Interviewer: The target is a DUF1064 domain-containing protein from Burkholderiaceae, possibly just one domain of it: ERDRWIELSRQLAAGEISDLERQVVFVLAESVVIDGRKKPALRYIADFVYERDGNTVIEDVKGMVTREYRIKRHLMAVRGLQIVEIK

The starting binder is a nanobody of 119 residues: QVQLQESGGGLVQAGGSLRLSCAASGTIFRVNIMGWYRQAPGKQREWVAGILKNGKAGYADFVKGRFTISRDNAKNTVFLQMNSLKPEDTAVYYCNRENIPSPDAELPWGKGTQVTVSS

Computed backbone of the complex, before any changes:
Amino acid sequence: ERDRWIELSRQLAAGEISDLERQVVFVLAESVVIDGRKKPALRYIADFVYERDGNTVIEDVKGMVTREYRIKRHLMAVRGLQIVEIK
Amino acid sequence: QVQLQESGGGLVQAGGSLRLSCAASGTIFRVNIMGWYRQAPGKQREWVAGILKNGKAGYADFVKGRFTISRDNAKNTVFLQMNSLKPEDTAVYYCNRENIPSPDAELPWGKGTQVTVSS
């Protein structure tokens, strides 16, 4: 994650990417009441989002893919949002 | 200061068409991903469609090819062309950015634009 941030920062400074953001939130589902209890919105937090060559890149730096992440990745894909996974 | 203005709603008969517009502030629009949402009375707000800066779009399953999202980056404007409208499309429609810049940020919502589809 730190190494990726350093590399992306270098690319930003060189003009190779633009609009670099960290810890970017996507709301996948709004809050909802289940069994009389309000449950918070379902959110995915991407490590980085930026523009490269006119394309939006959504990055996640992962050591392990959890079940929770697989669900969120699926929901992102339903919206047409592909995640680039960085080891 | 209003940062999102939805317009273009109205009353239309089933099978009809409407074109919604969203004027966004430059700060909000510079965000790569813009989306349309809708909320019917007594229901939660739901995602309808989203569009990347380069024009790549995604749609909810209930759209079934009836709606088209587009954007004009020079005018900070997002559109939703709605065809083959059904009574179940009746809702207040909102635009907003899909990607929130940090976990603590709160997105401003506009007043929305009412779409009413009569049978």
């Amino acid at each position: 994650e730190r190494d990726r941030w350093i590399e992306l920062s270098r690319q930003l400074a060189a003009g190779e990417i633009s609009d670099l953001e960290r810890q970017v939130v996507f709301v996948l589902a709004e809050s909802v009441v289940i069994d009389g209890r309000k449950k918070p919105a379902l959110r995915y937090i991407a490590d980085f989002v930026y523009e490269r060559d006119g394309n939006t890149v959504i990055e996640d730096v992962k050591g392990m893919v959890t079940r929770e992440y697989r669900i969120k990745r699926h929901l992102m894909a339903v919206r047409g949002l592909q995640i680039v996974e960085i080891k | 200061q209003v940062q999102l203005q939805e317009s273009g709603g109205g009353l239309v008969q089933a099978g009809g068409s409407l074109r919604l517009s969203c004027a966004a502030s430059g700060t909000i629009f510079r965000v790569n991903i813009m989306g349309w949402y809708r909320q019917a009375p007594g229901k939660q707000r739901e995602w309808v469609a989203g569009i990347l800066k380069n024009g790549k779009a995604g749609y909810a399953d209930f759209v079934k090819g009836r709606f088209t999202i587009s954007r004009d980056n020079a005018k900070n404007t997002v559109f939703l062309q709605m065809n083959s409208l059904k009574p179940e499309d009746t809702a207040v429609y909102y635009c907003n950015r899909e990607n929130i810049p940090s976990p603590d940020a709160e997105l401003p919502w506009g007043k929305g634009t009412q779409v009413t589809v009569s049978s």

Where do they meet?

Designer: Mostly along the target's strands. In the binder's CDR3, I100 pairs its backbone with target V25, N99 lies against target V24 and F26, and R97 forms a salt bridge with target E21. CDR1's I33 meets target F26 and L81, CDR2 reaches target D19, E51 and N55, and framework W47 rests on R79 in a target helix.

Numbering is sequential along each chain and follows no antibody scheme. Every structure and outcome here is a model's prediction, untested by any assay.

Interviewer: Each variant is built on the incumbent, the best design so far, and compared with it. What does E98->D in CDR3 do?

Designer: It gives a poorer predicted binder. E98 only grazes target V25, F26, V27, R79 and L81, and with aspartate the binder cannot be placed reliably. The charge is unchanged, so the shorter reach may matter, but such faint contacts explain little.

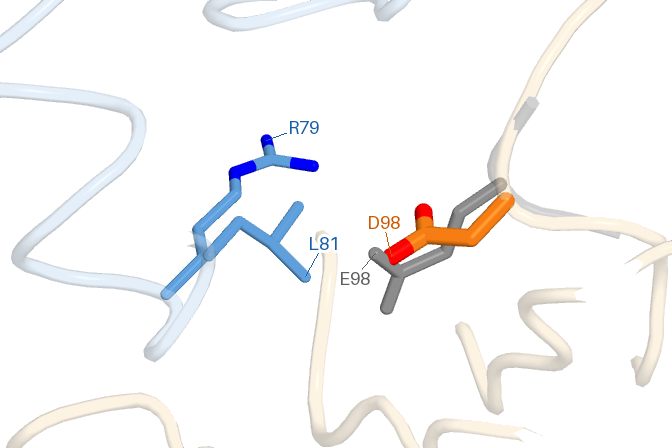
E98->D near target R79 and L81, with the old side chain gray, the new one orange and target residues blue. Dashes in these pictures mark polar contacts in a single prediction; some don't hold up in repeat predictions, and the text doesn't count them.

Interviewer: And P101->D, further along that loop?

Designer: That variant is a far poorer predicted binder. The proline hardly meets target E21, R22 and Q23, yet replacing it leaves no trustworthy pose. Proline restricts the backbone, so its contribution may be the loop's shape.

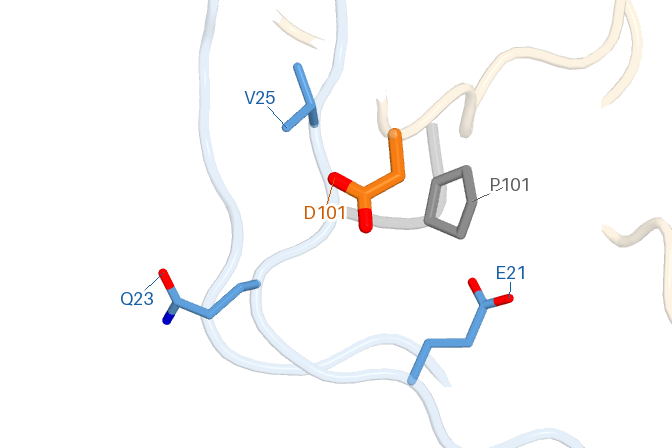
P101->D laid onto the earlier design's pose, beside target E21, Q23 and V25.

Interviewer: What about I100->L?

Designer: Leucine makes a poorer predicted binder. It keeps isoleucine's backbone hydrogen bond and packing with target V25 and adds target V27. Elsewhere, binder R45 gains a salt bridge to target E30, while binder R97 loses its bridge to target E21. This exchange does not clearly explain the decline.

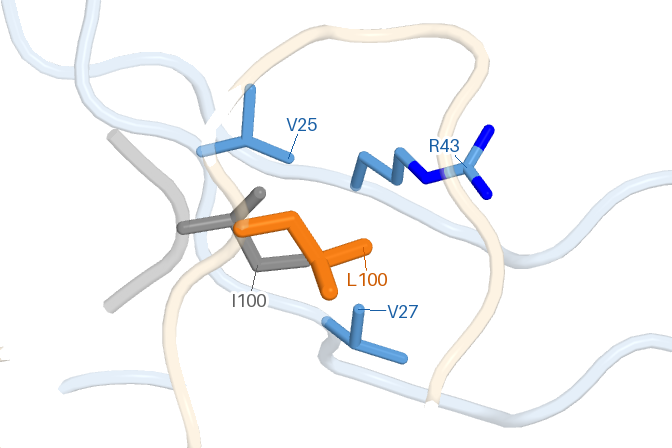
I100->L with target V25, V27 and R43.

Interviewer: How does P101->Y fare?

Designer: It is a much poorer predicted binder. Proline's light touch on the target again gives way to an uncertain pose. With an aromatic and an acid faring alike, losing proline seems the likely cause.

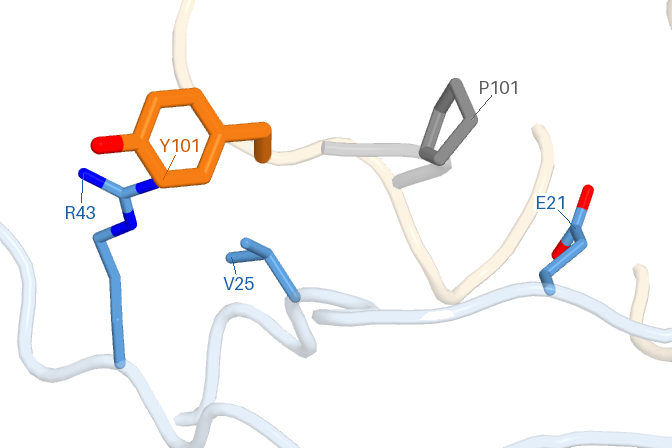
P101->Y overlaid on the earlier design's pose, with target E21, V25 and R43.

Interviewer: What happens with N99->A, also in CDR3?

Designer: This is a better predicted binder, and it becomes the incumbent. Asparagine lies against target V24 and F26, whereas alanine meets only F26. A methyl group probably suits this hydrophobic surface more than a polar amide, which is costly to bury without hydrogen-bond partners.

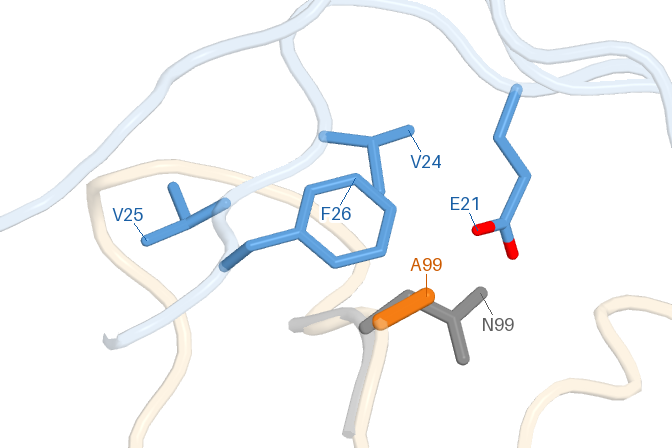
N99->A among target E21, V24, V25 and F26.

Interviewer: Over in CDR2, what does N54->L do?

Designer: The result is a poorer predicted binder. Asparagine's hydrogen bond to target N55 is traded for leucine's contact with target G54, and binder K53 comes away from target E51. Leucine may be an awkward match for this polar corner.

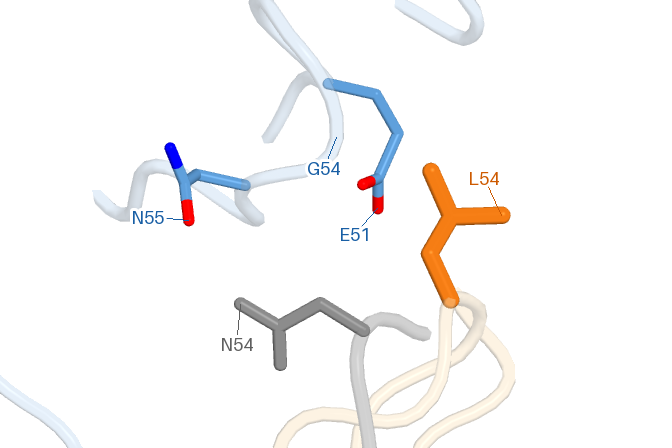
N54->L beside target E51, G54 and N55.

Interviewer: And A99->R?

Designer: Arginine makes a far poorer predicted binder. Alanine sits against target F26, but the variant has no dependable placement. A long, charged side chain plausibly cannot fit where the methyl group does.

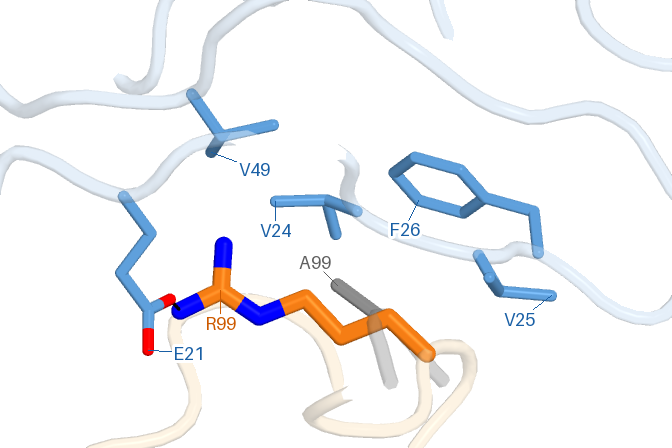
A99->R with target E21, V24, V25, F26 and V49.

Interviewer: What comes of I100->G?

Designer: A far better predicted binder, so the incumbent now carries A99 and G100. The backbone hydrogen bond to target V25 survives, although the packing there goes. In CDR1, F29 gains target E21 and V24, and R30 settles against E21 too. Binder I33 loses target L81, binder Q44 its hydrogen bond to target S31's backbone, and binder R97 its salt bridge to target E21. My inference is that glycine's small size or flexibility lets the nanobody reseat with CDR1 closer.

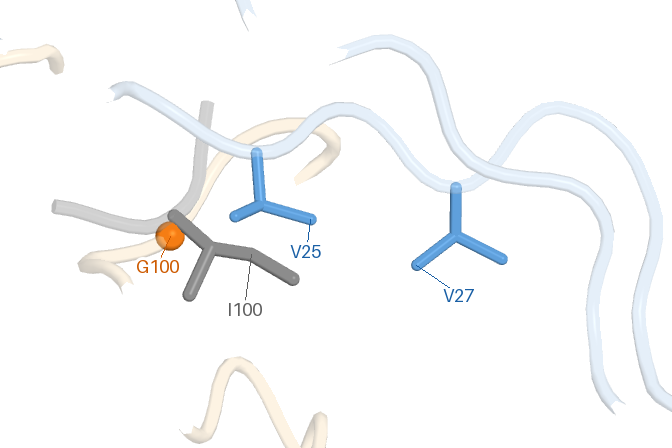
I100->G next to target V25 and V27.

Interviewer: And next door, P101->G?

Designer: That is a far poorer predicted binder. Proline merely brushes target Q23 and V25, but with glycine no convincing pose emerges. Three very different replacements now agree, suggesting that the ring holds CDR3 in shape.

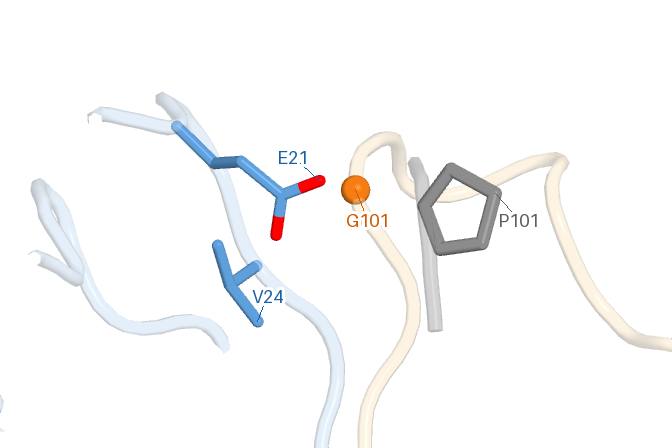
P101->G near target E21 and V24.

Interviewer: What does I33->L do in CDR1?

Designer: It yields a much poorer predicted binder. Isoleucine contacts target F26, while leucine contacts both F26 and L81, so the contacts do not account for the drop. Isoleucine's branching near the backbone may matter to the binder's own structure.

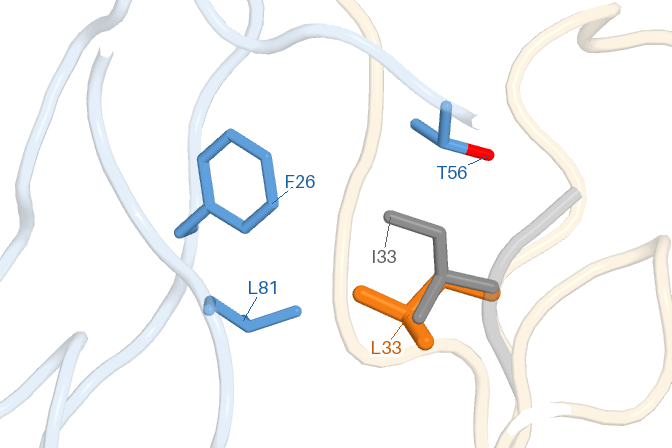
I33->L with target F26, T56 and L81.

Interviewer: How about A99->G?

Designer: Glycine here gives a far poorer predicted binder. Alanine's packing against target F26 dwindles to a light touch along V24 to F26. Binder F29 loses target E21 and V24, and binder R30 its packing on E21. New contacts, from binder N32 to target V49 and E51 and from binder I33 to target T56, do not compensate. Position 99 seems to need a small side chain, with a methyl just enough.

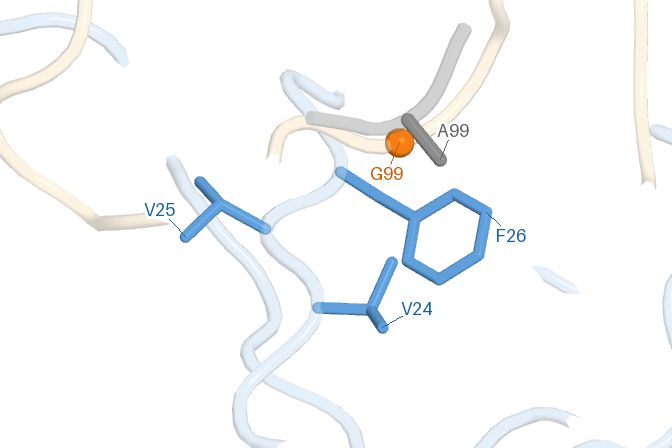
A99->G beside target V24, V25 and F26.

Interviewer: What if F29->I and R30->S in CDR1 come with G58->F in CDR2?

Designer: Together they make a far poorer predicted binder. Position 29 lets go of target E21 and V24. Position 30 loses its salt bridge with target E21 and its packing there and on D19, and binder V31 leaves target E21, V24 and V49. Position 58 goes from grazing target R79 to resting on target G80. CDR1's detachment is a plausible cause, but no single substitution can be blamed.

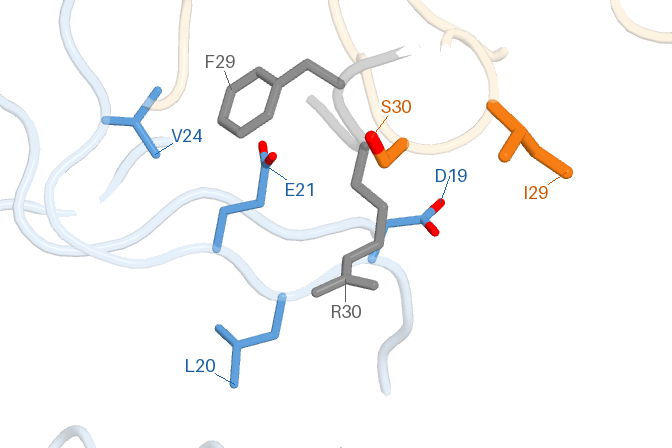
R30->S and F29->I with target D19, L20, E21 and V24.

Interviewer: And G58->S combined with E98->M and E106->L in CDR3?

Designer: That variant is a better predicted binder, and all three substitutions join the incumbent. Positions 58 and 98 previously only skim target R79; now serine hydrogen-bonds to its backbone and methionine lies against it. L106 reaches target V27, where glutamate has no lasting contact. Binder A105 gains target F26 and V27, and binder W109 hydrogen-bonds to target E30. In exchange, binder R45 loses packing on that E30, and binder S102 its backbone pairing and packing with target Q23. Replacing two acids with hydrophobic residues may suit this surface, though the credit cannot be divided from this variant alone.

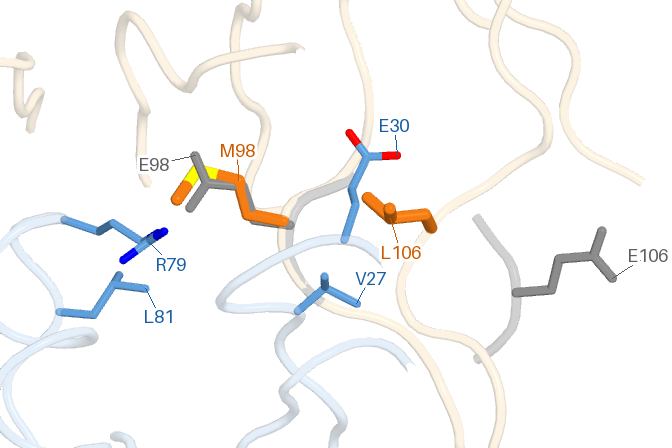
E98->M and E106->L with target V27, E30, R79 and L81.

Interviewer: What does the reversal S58->G do alone?

Designer: It leaves an about equally good predicted binder, and the incumbent keeps serine. The hydrogen bond to target R79's backbone fades to a faint contact at little cost. That points to M98, L106 or both as the source of the preceding gain.

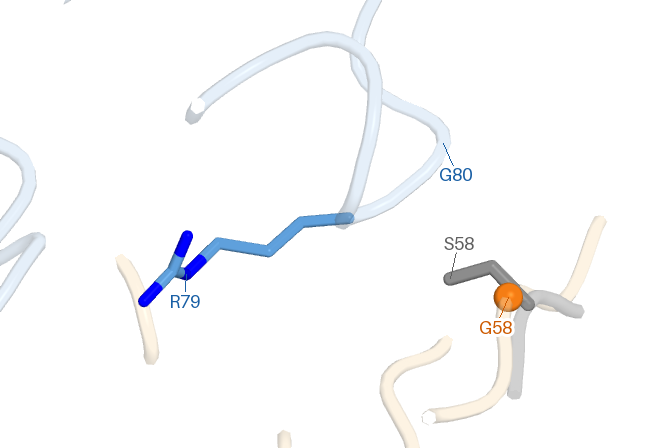
S58->G near target R79 and G80.

Interviewer: And F29->Y?

Designer: Predicted binding is essentially unchanged, so F29 stays. Tyrosine keeps the contact with target E21 but drops the one with V24. Either aromatic ring appears acceptable here.

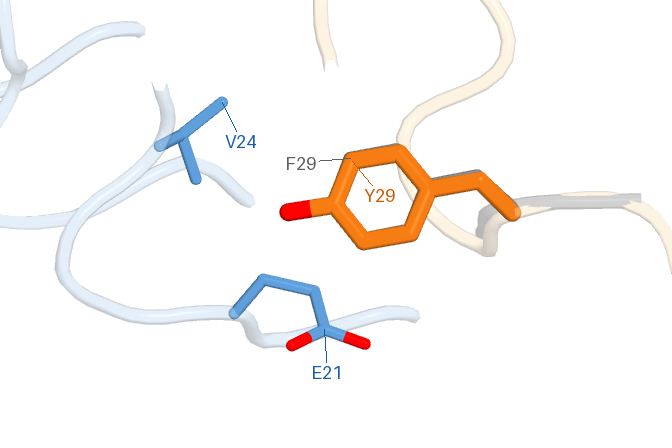
F29->Y beside target E21 and V24.

Interviewer: How do G100->R, P103->L and L106->V fare together in CDR3?

Designer: They produce a poorer predicted binder. R100 retains the backbone bond to target V25 and adds contact with V27. L103 lies against target V25 and R43, replacing proline's backbone hydrogen bond to R43. V106 no longer reaches target V27, and binder A105 lifts off target V25, F26 and V27. Losing that hydrophobic cover may outweigh the additions, although the substitutions' effects cannot be separated.

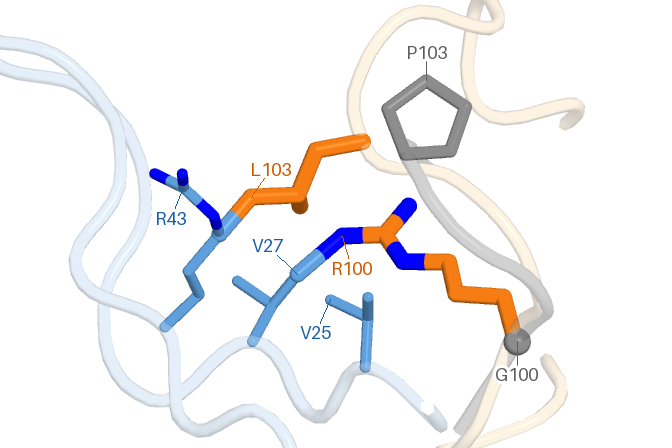
G100->R and P103->L with target V25, V27 and R43.

Interviewer: What about one substitution in each CDR: I33->F, L52->G and P103->S?

Designer: The combination is a poorer predicted binder. F33 extends isoleucine's contacts with target F26 and L81 to T56 and I58. However, position 52 loses its slight contact with target T56 and L81, and position 103 its hydrogen bond to target R43. Binder K53 also leaves target E51, and binder A105 leaves target F26 and V27. The scattered losses may cost more than the larger ring brings.

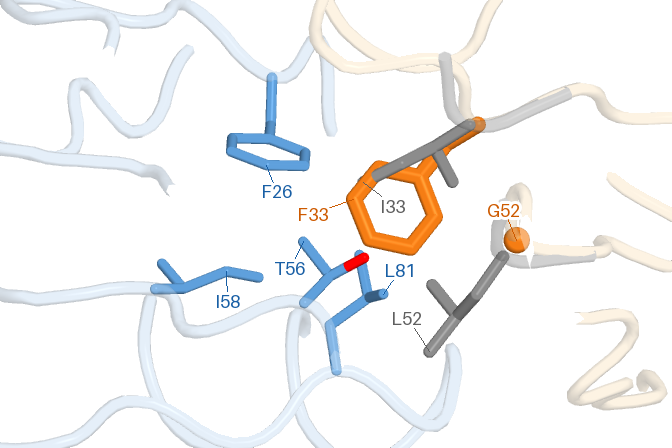
I33->F and L52->G among target F26, T56, I58 and L81.

Interviewer: What does N54->Y do?

Designer: It gives a comparable predicted binder, and N54 remains. Asparagine hydrogen-bonds to target N55 and to the backbone of target G54, which it also lies against. Tyrosine gives up those bonds and packs against target E51 and G54. So a lost hydrogen bond alone cannot explain leucine's result; perhaps the ring compensates through target E51.

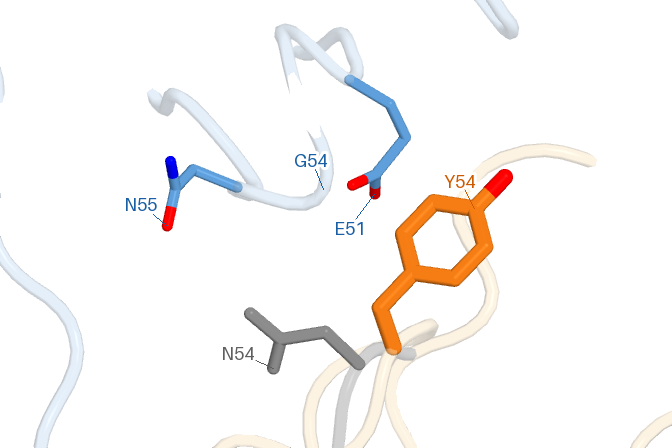
N54->Y with target E51, G54 and N55.

Interviewer: And S58->G, M98->E and G100->I together?

Designer: Those make a far poorer predicted binder. Position 58 loses its hydrogen bond to target R79, E98 replaces packing on that arginine with a salt bridge, and I100 adds packing to its backbone bond with target V25. Binder R97 and Q44 regain their bonds to target E21 and S31, and binder I33 gains target T56. Yet binder F29 loses target E21 and V24, and binder V31 loses V24 too. This fits the idea that isoleucine at 100 keeps CDR1 away, without isolating it.

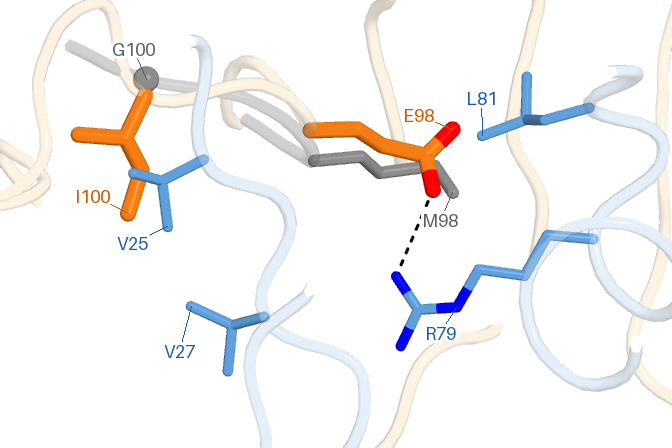
M98->E and G100->I with target V25, V27, R79 and L81.

Interviewer: Which design comes out best overall?

Designer: The incumbent carrying G58->S, E98->M, N99->A, I100->G and E106->L. It is a far better predicted binder than the start, with a confidently modelled interface. Its sequence is: QVQLQESGGGLVQAGGSLRLSCAASGTIFRVNIMGWYRQAPGKQREWVAGILKNGKASYADFVKGRFTISRDNAKNTVFLQMNSLKPEDTAVYYCNRMAGPSPDALLPWGKGTQVTVSS

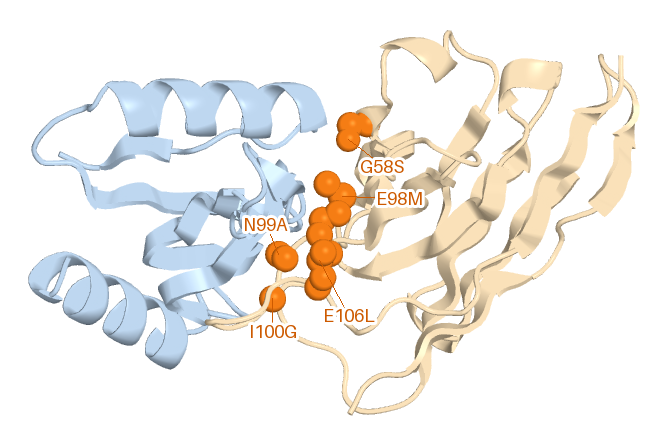
The whole final complex, with the target pale blue, the binder pale orange and side chains that differ from the start as orange spheres.

Interviewer: So what does this target want from a binder?

Designer: The predictions favor a CDR3 lying closely along the target's hydrophobic strand from V24 to V27. That means alanine at 99 against target F26, glycine at 100 pairing with target V25's backbone, and proline at 101, probably for shape. Methionine at 98 on target R79 and leucine at 106 on target V27 are favored as a pair, with binder A105 covering the strand and binder P103 bonding to target R43.

They also favor an engaged CDR1: an aromatic at 29 and arginine at 30 against target E21, valine at 31 by target V24 and V49, and isoleucine at 33 on target F26. CDR2 has some latitude, accepting asparagine or tyrosine at 54 and serine or glycine at 58.

They argue against replacing P101, enlarging or removing the side chain at 99, bulk at 100, aspartate at 98, and leucine at 33 or 54. Extra contacts and salt bridges do not by themselves improve predicted binding; the favored designs keep CDR1 and CDR3 seated together.